# An antibody Fv against a Death-on-curing protein

The starting design is an antibody Fv set against a largely helical surface of the Death-on-curing protein from Actinomycetes. All structures and binding effects described here are computed, and none has been measured.

Target: MTEYLDRDDVLVAGAAGVGVEFRVADYGLLDAAVARPQATAFGVDAYPDLFTKAAALLQFLVRNHALVDGNKRTAWAAAWTFLYLNGVELDPDVDVDDAENFINSVVTEGDSQLSELAPELRAFSSE

Starting design: VH: QVQLVQSGAEVKKPGASVKVSCKASGYTSGLYYMNWVRQATGQGLEWMGGMLTKRRRTGYAQKFQGRVTMTTNTAISTAYMELSSLRSEDTAVYYCVRVLFPPFGFGFYEDETPWGQGTLVTVSS VL: QSVLTQPPSASGTPGQRVTISCSGSSSKSRIVGFSWYQQLPGTAPKLLIYSGSNRPSGVPDRFSGSKSGTSASLAIGGLQSEDEADYYCAAVYLTVPPKIVFGGGTRLTVL

Modelled complex:
Amino acid sequence: MTEYLDRDDVLVAGAAGVGVEFRVADYGLLDAAVARPQATAFGVDAYPDLFTKAAALLQFLVRNHALVDGNKRTAWAAAWTFLYLNGVELDPDVDVDDAENFINSVVTEGDSQLSELAPELRAFSSE
Amino acid sequence: QVQLVQSGAEVKKPGASVKVSCKASGYTSGLYYMNWVRQATGQGLEWMGGMLTKRRRTGYAQKFQGRVTMTTNTAISTAYMELSSLRSEDTAVYYCVRVLFPPFGFGFYEDETPWGQGTLVTVSS
Amino acid sequence: QSVLTQPPSASGTPGQRVTISCSGSSSKSRIVGFSWYQQLPGTAPKLLIYSGSNRPSGVPDRFSGSKSGTSASLAIGGLQSEDEADYYCAAVYLTVPPKIVFGGGTRLTVL
């Protein structure tokens, strides 16, 4: 059964990623991002696998600007935590520059499809 | 600022158990990683294990596997470390350390990675 | 078993700059959050550097940290006699679950 993050889990992940005074700009946008991986359409998961769910969470946090600052770092920390809680072993050789480049592409590449983001996110795992 | 306050010093005989508590002032909900670290006199710092408090997922250093148990009581914001089958070499100061999760390169911030004041446990025959 | 290696000792004279290295395994380690602790004789460890290069308030700017790959370095400029202490590096190894890893410590002598 999939373990999902709640608002408090994402806030702690954001504090870990930002490390300084961490402030929410819009709790409604934050809660929308937090709920996104659980979205359903016609009784079926909108995001059927773990990496697509993680990508949805990451994308919403990056683009919605729910936080005053640190939306990118929060998005990465939250996606990482979601995968970790669900038993995904992340590659111990993950290159920090590659992770940063990935996050920047989610911000700058316009309306990227989750079908493209999920495989890129999977590349950071050992699977 | 979050402060971690540990229980007082203890004197134990070999074969006994000790349970050290660590209470967080202002303990909040969310996913934190509570760790226990010890230092014997004249020795270095040694990680014993950690717990993802909200999920109660624990990981123990191999050296302590089978002798250490880490638990939490979230209602009173308190974490516990219990070490059994004590030996004289377990004489040390025991520290709790709270780390934000995930513990990326931010795990030791002054304001976000508090250490308890330490608890001296003496094991003497 | 420690995966962070420090020299067991270092020395310098007053006014010198001294560096202490901390090396993690490059091929098998996801080591993050490098920090440094100073421990004066008979006292608890005190945080000097966190996240590779940041100083907590109250730590003099003659203490500085740097990070490169899986390695970190502590530099102490303008060495003073009160800097004679043990120095430990620490980091988080991103295993399941994550673990805190300490170096073996470096005894700094001020000559």

Numbering is sequential along each chain. H: marks the heavy chain, L: the light chain, and unprefixed residues belong to the target.

CDR-H3 lays nonpolar side chains across Val12, Ala13, Ala16, Ala77, Trp80 and Tyr84. In CDR-H2, H:Lys54, H:Arg55 and H:Arg57 form salt bridges with the acidic patch of Glu3, Asp6 and Asp9. The light chain rests against Tyr84 and Pro92.

## H:Arg55 to Val, H:Phe104 to Val, L:Thr95 to Gly

The first design has valine in place of both H:Arg55 and H:Phe104, and glycine in place of L:Thr95. The arginine pairs with Glu3 and Asp9 and lies against Leu85, the phenylalanine covers Ala77 and Trp80, and the threonine grazes Tyr84. What this variant does to predicted binding, relative to the start, is improve it, and it becomes the running best.

The pose shifts. H:Val55 packs against Glu3 and Leu85, while the backbones of H:Val104 and L:Gly95 hydrogen-bond to Trp76 and Tyr84 respectively. Smaller side chains may let the loops settle closer, offsetting lost salt bridges, though no single swap can be credited.

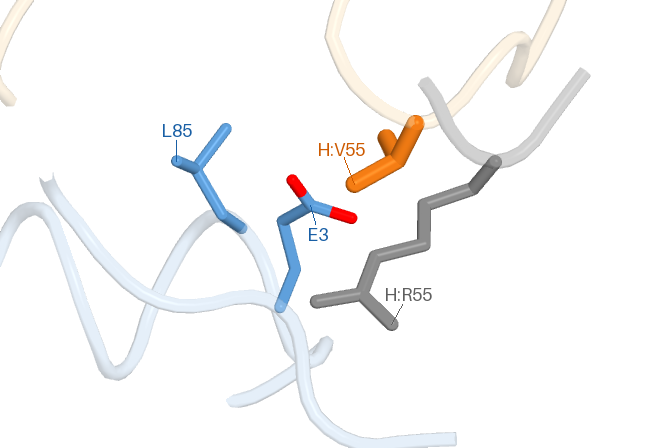
Valine in place of H:Arg55 near Glu3 and Leu85, with the old binder laid onto the new pose, the old side chain gray, the new one orange and target residues blue. Dashes in these pictures mark polar contacts in a single prediction; a bond that most other predictions lack is treated as absent in the text.

## H:Leu52 to Ile, H:Gly105 to Phe, H:Tyr109 to Pro

Next come isoleucine in place of H:Leu52, which contacts Tyr84; phenylalanine in place of H:Gly105, which skims Trp76, Leu90 and Val94; and proline in place of H:Tyr109, which lies on Ala16. The predicted consequence is that binding worsens, so the swaps are dropped.

The isoleucine and proline keep those partners. H:Phe105 reaches Trp76, Val96 and Ala99, but H:Phe106 loses Val96. The new ring may merely displace its neighbor, and losing a glycine while adding a proline could strain the loop.

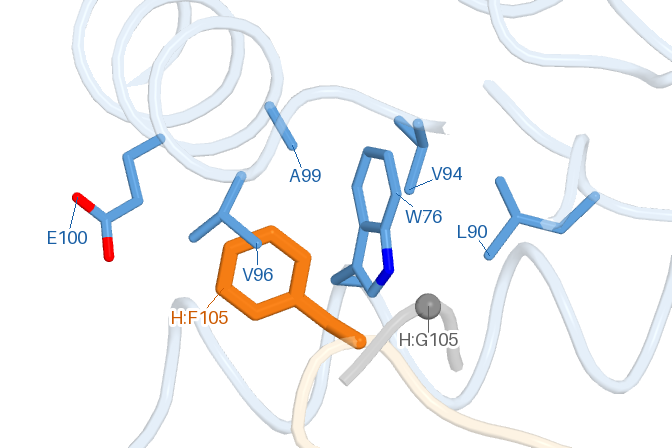
Phenylalanine in place of H:Gly105, with Trp76, Val96, Ala99 and nearby target residues.

## L:Leu94 to Ser

L:Leu94 leans on Glu89 and Pro92. If serine is put in its place, the binder is expected to bind the target better, and this design becomes the running best.

The serine only brushes Glu89. Meanwhile H:Phe108 takes over contact with Ala77 from H:Val104, and H:Tyr109 gains a backbone hydrogen bond with Ala16. A small polar residue plausibly suits the acidic neighbor and leaves CDR-H3 room to adjust.

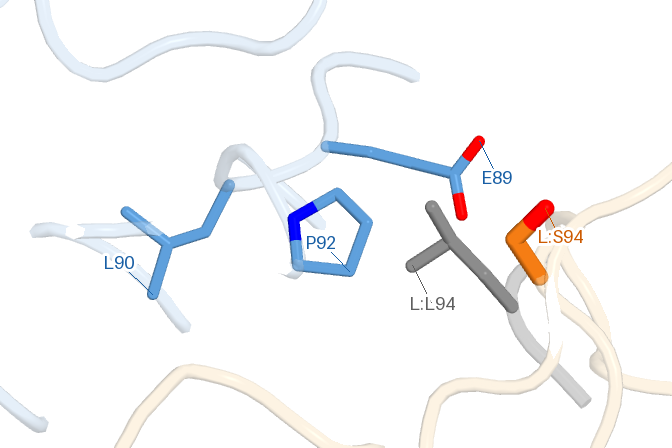
Serine in place of L:Leu94, with Glu89, Leu90 and Pro92.

## H:Tyr27 to Arg, H:Phe106 to Val, H:Tyr109 to Phe

This design has arginine in place of H:Tyr27, valine in place of H:Phe106 and phenylalanine in place of H:Tyr109. H:Tyr27 grazes Val12, H:Phe106 covers Trp76, Val96 and Ala99, and H:Tyr109 meets Ala16 and Gly19. What the variant does to modelled binding is essentially nothing, and the running best stands.

The arginine finds no lasting partner, the valine moves to Ala77, and the new phenylalanine shifts to Val12, giving up the bond with Ala16. One set of nonpolar contacts seems to substitute for another.

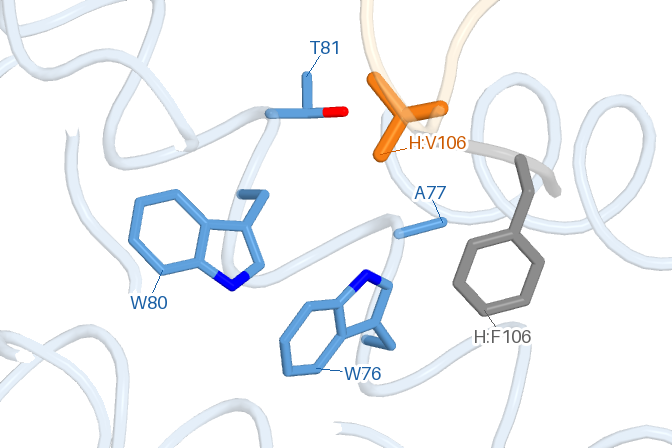
Valine in place of H:Phe106 near Trp76, Ala77, Trp80 and Thr81, with the old binder laid onto the new pose.

## H:Pro102 to Leu, H:Phe108 to Tyr, L:Val96 to Leu

Here leucine stands in place of both H:Pro102 and L:Val96, and tyrosine in place of H:Phe108. The proline touches Tyr84, the valine spans Tyr84, Gly87 and Glu89, and the phenylalanine rests on Ala16 and Ala77. Binding improves in the prediction, and all three swaps are carried forward.

H:Leu102 reaches Ala13, L:Leu96 keeps the valine's partners, and H:Tyr108 has no stable contact. Elsewhere, H:Leu52 gains Leu85, and H:Arg57 hydrogen-bonds to the backbone of Tyr84 and Leu85. A closer fit around this helix end may explain the group's gain.

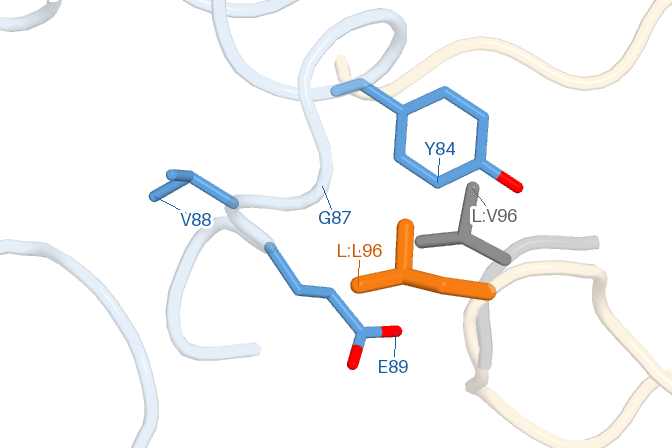
Leucine in place of L:Val96, with Tyr84, Gly87, Val88 and Glu89.

## H:Ser29 to Val, H:Pro103 to Tyr, L:Gly95 to Arg

The swaps are valine in place of H:Ser29, which skims Asp9 and Val12; tyrosine in place of H:Pro103, which sits on Tyr84; and arginine in place of L:Gly95, whose backbone bonds to Tyr84 and Glu89. If they are made, the binder is predicted to bind far worse, so none is kept.

The valine remains peripheral, and the tyrosine spreads over Trp80, Tyr84, Glu89 and Leu90. However, L:Arg95 lacks the backbone bond to Glu89, and H:Arg57 loses its hold on Tyr84 and Leu85. Added bulk probably disturbs the spacing these bonds need.

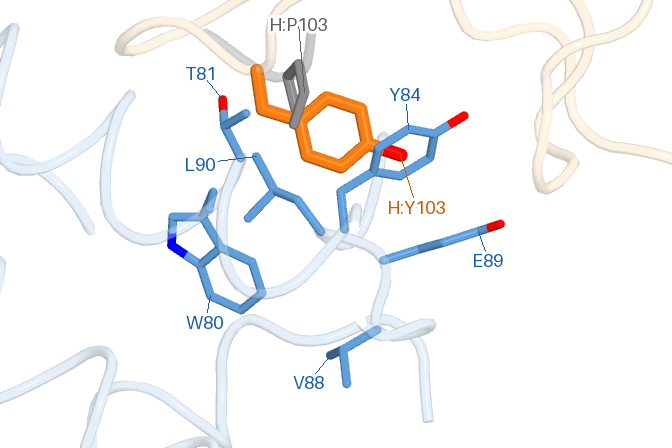
Tyrosine in place of H:Pro103, with Trp80, Tyr84, Glu89, Leu90 and nearby target residues.

## H:Leu102 to Thr, H:Pro103 to Val, L:Leu96 to Glu

This design has threonine in place of H:Leu102, valine in place of H:Pro103 and glutamate in place of L:Leu96. The old residues contact Ala13, Tyr84 and the Tyr84–Glu89 stretch, respectively. What the variant does to predicted binding is reduce it sharply, and it is set aside.

The threonine keeps Ala13 and hydrogen-bonds to Thr81, while the valine moves to Trp80 and Leu90. The glutamate retains only Gly87, and H:Arg57 loses its bond to Tyr84. Repulsion from Glu89 and loss of the proline's rigidity are both plausible causes.

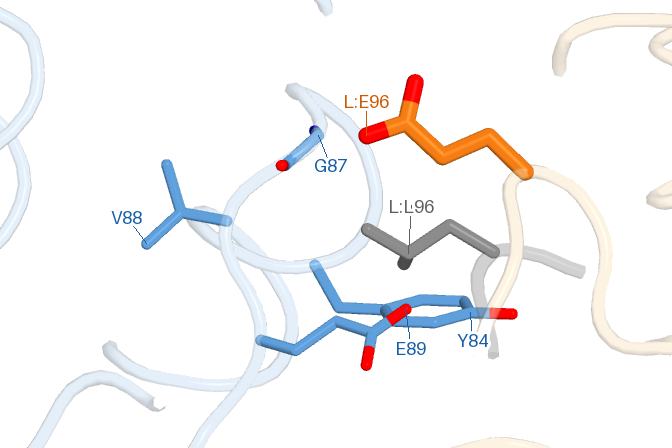
Glutamate in place of L:Leu96, with Tyr84, Gly87, Val88 and Glu89.

## H:Phe106 to His

The single swap is histidine in place of H:Phe106, which lies against Trp76 and Val96. Computed binding holds, and the running best keeps its phenylalanine.

The histidine touches Val96 but lets go of Trp76. Since a smaller, more polar ring serves about as well, this contact appears to contribute little.

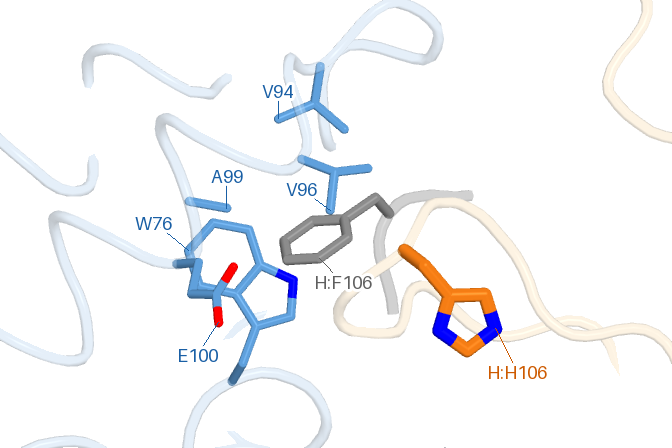
Histidine in place of H:Phe106, with Trp76, Val96 and nearby target residues.

## H:Lys54 to Arg, H:Phe106 to Asn, H:Tyr109 to Val

Arginine goes in place of H:Lys54, asparagine in place of H:Phe106 and valine in place of H:Tyr109. The lysine pairs with Asp9, bonds to the Tyr4 backbone and touches Leu85. The phenylalanine meets Trp76 and Val96, and the tyrosine Ala16. If these swaps are made, the binder is expected to bind about equally well, leaving the running best unchanged.

The arginine preserves the lysine's links and adds a salt bridge to Glu3. The valine still meets Ala16, while the asparagine makes no sustained contact. Positions H:106 and H:109 look tolerant, although gains and losses could be cancelling.

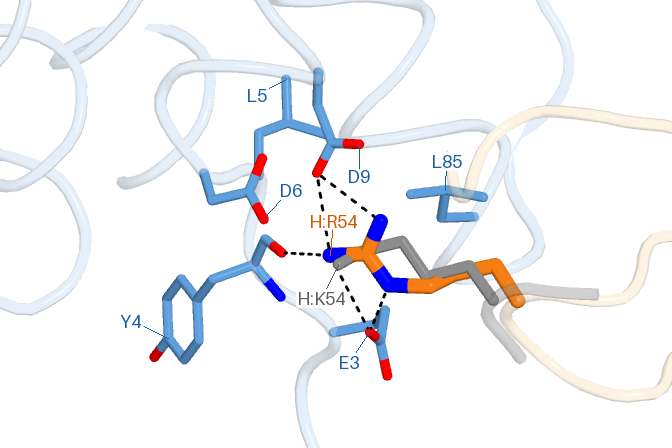
Arginine in place of H:Lys54, with Glu3, Tyr4, Asp9, Leu85 and nearby target residues.

## H:Val55 to Lys

This design has lysine in place of H:Val55, which nestles against Glu3 and Leu85. What the variant does to modelled binding is reduce it, so the valine stays.

The lysine touches Glu3 without forming a salt bridge and bonds to the Leu85 backbone. H:Leu52 loses Tyr84 and Leu85, and H:Arg57 its bond to Tyr84. Despite the nearby acid, this spot seems to suit a compact nonpolar residue, consistent with the earlier removal of arginine.

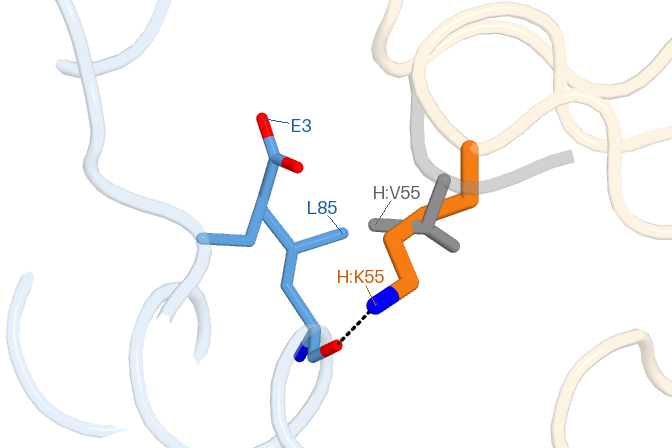
Lysine in place of H:Val55, with Glu3 and Leu85.

## H:Leu102 to Arg

The swap is arginine in place of H:Leu102, which rests on Ala13. Predicted binding worsens, and the leucine is retained.

The arginine leaves Ala13 and only grazes Trp80. This mostly nonpolar surface probably offers too little to compensate for drawing a charge out of water.

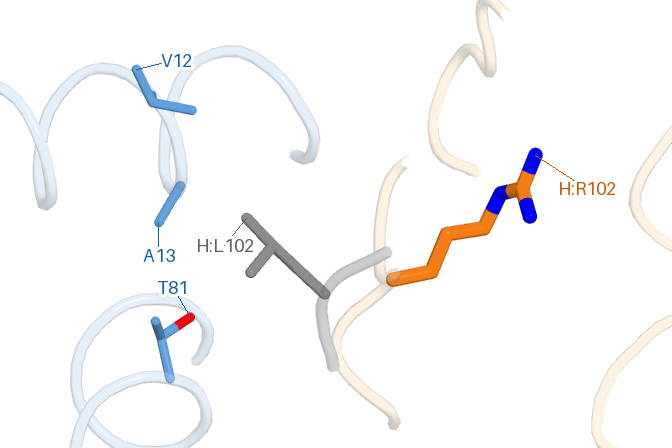
Arginine in place of H:Leu102, with Val12, Ala13 and Thr81.

## H:Pro103 to Arg, H:Phe106 to Val, L:Gly95 to Ser

This design has arginine in place of H:Pro103, valine in place of H:Phe106 and serine in place of L:Gly95. The proline touches Tyr84, the phenylalanine meets Trp76 and Val96, and the glycine's backbone bonds to Tyr84 and Glu89. If the swaps are made, the binder is predicted to bind worse, and the running best stands.

The arginine lies along Trp80 and Leu90, and the valine touches Val94 and Val96. Even a serine at L:95 lacks the backbone bond to Glu89. Given the tolerance seen at H:106, losing the proline or the glycine is the likelier cause.

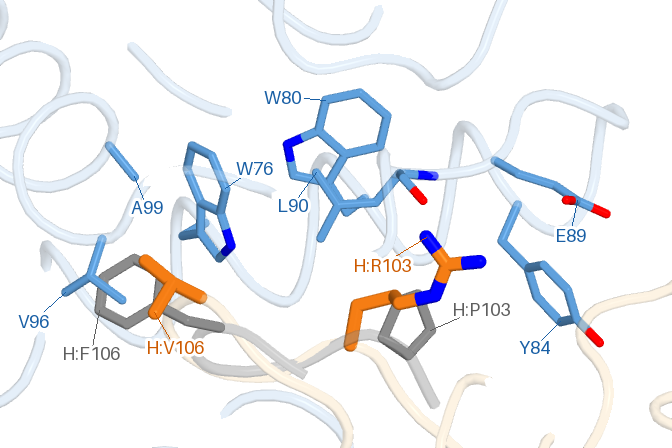
Arginine in place of H:Pro103 and valine in place of H:Phe106, with Trp76, Trp80, Leu90, Val96 and nearby target residues.

## H:Tyr33 to His

Here histidine stands in place of H:Tyr33, which has no regular contact with the target. What this variant does to predicted binding is improve it, making it the running best.

The histidine itself just brushes Tyr84, but H:Leu102 and H:Pro103 now reach Thr81, and H:Tyr108 bonds to the Leu90 backbone. The effect is probably indirect, with the smaller ring letting CDR-H3 seat more fully.

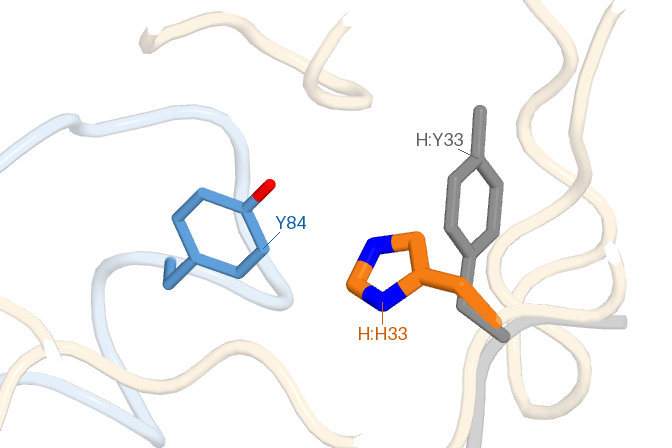
Histidine in place of H:Tyr33, with Tyr84.

## H:Lys54 to Ile, H:Arg57 to Thr, H:Val104 to Ile

Isoleucine goes in place of both H:Lys54 and H:Val104, and threonine in place of H:Arg57. The lysine pairs with Asp9 and touches Leu85, the valine fits against Ala16, Gly17 and Ala77, and the arginine bonds to the backbone of Tyr84 and Leu85. Computed binding worsens greatly, and the swaps are discarded.

H:Ile54 packs against Glu3 and Leu85 but cannot form a salt bridge, and the threonine loses touch with the target. H:Ile104 keeps Ala77 and gains a backbone bond to Trp76, while H:Leu102 and H:Pro103 leave Thr81. Removing both polar anchors probably matters, though the extra bulk at H:104 may contribute.

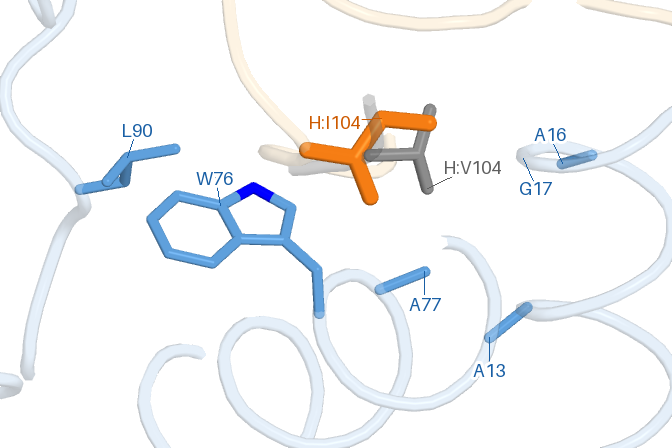
Isoleucine in place of H:Val104, with Ala16, Gly17, Trp76, Ala77 and nearby target residues.

## What the target asks of a binder

The best design overall is the one that introduces H:His33. It also carries H:Val55, H:Leu102, H:Val104, H:Tyr108, L:Ser94, L:Gly95 and L:Leu96. It is predicted to bind far better than the start, with a confidently modelled interface.

Final design: VH: QVQLVQSGAEVKKPGASVKVSCKASGYTSGLYHMNWVRQATGQGLEWMGGMLTKVRRTGYAQKFQGRVTMTTNTAISTAYMELSSLRSEDTAVYYCVRVLFLPVGFGYYEDETPWGQGTLVTVSS VL: QSVLTQPPSASGTPGQRVTISCSGSSSKSRIVGFSWYQQLPGTAPKLLIYSGSNRPSGVPDRFSGSKSGTSASLAIGGLQSEDEADYYCAAVYSGLPPKIVFGGGTRLTVL

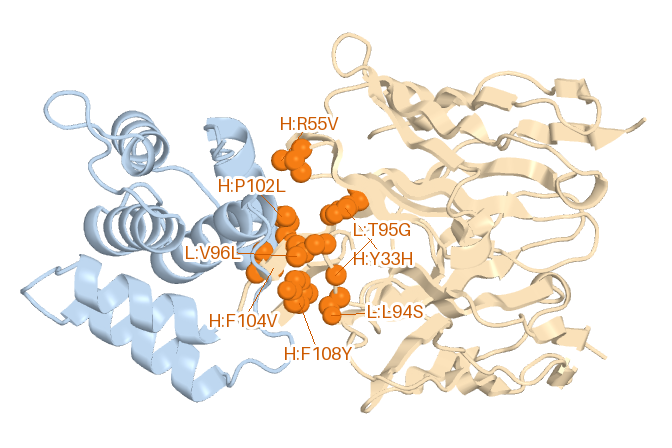
The whole final complex, with the target pale blue, the binder pale orange and side chains that differ from the start as orange spheres.

The predictions favor modest nonpolar side chains on the helical face: leucine at H:102 against Ala13 and Thr81, proline at H:103 against Trp80 and Tyr84, and valine at H:104 against Ala16, Gly17 and Ala77. Around Tyr84 and Leu85, they favor leucines at H:52 and L:96 and valine at H:55.

The favored polar anchors are lysine or arginine at H:54 for Asp9, arginine at H:57 for the backbone of Tyr84 and Leu85, and glycine at L:95 for backbone bonds to Tyr84 and Glu89. Histidine at H:33 and serine at L:94 appear to help by making room, while H:106 and H:109 accept some variety.

The predictions argue against positive charge at H:55 or H:102. Less certainly, because these swaps come in groups, they disfavor an acid at L:96 and replacement of H:Pro103, H:Gly105 or L:Gly95. Above all, they discourage added bulk that gains contacts of its own while breaking those of its neighbors.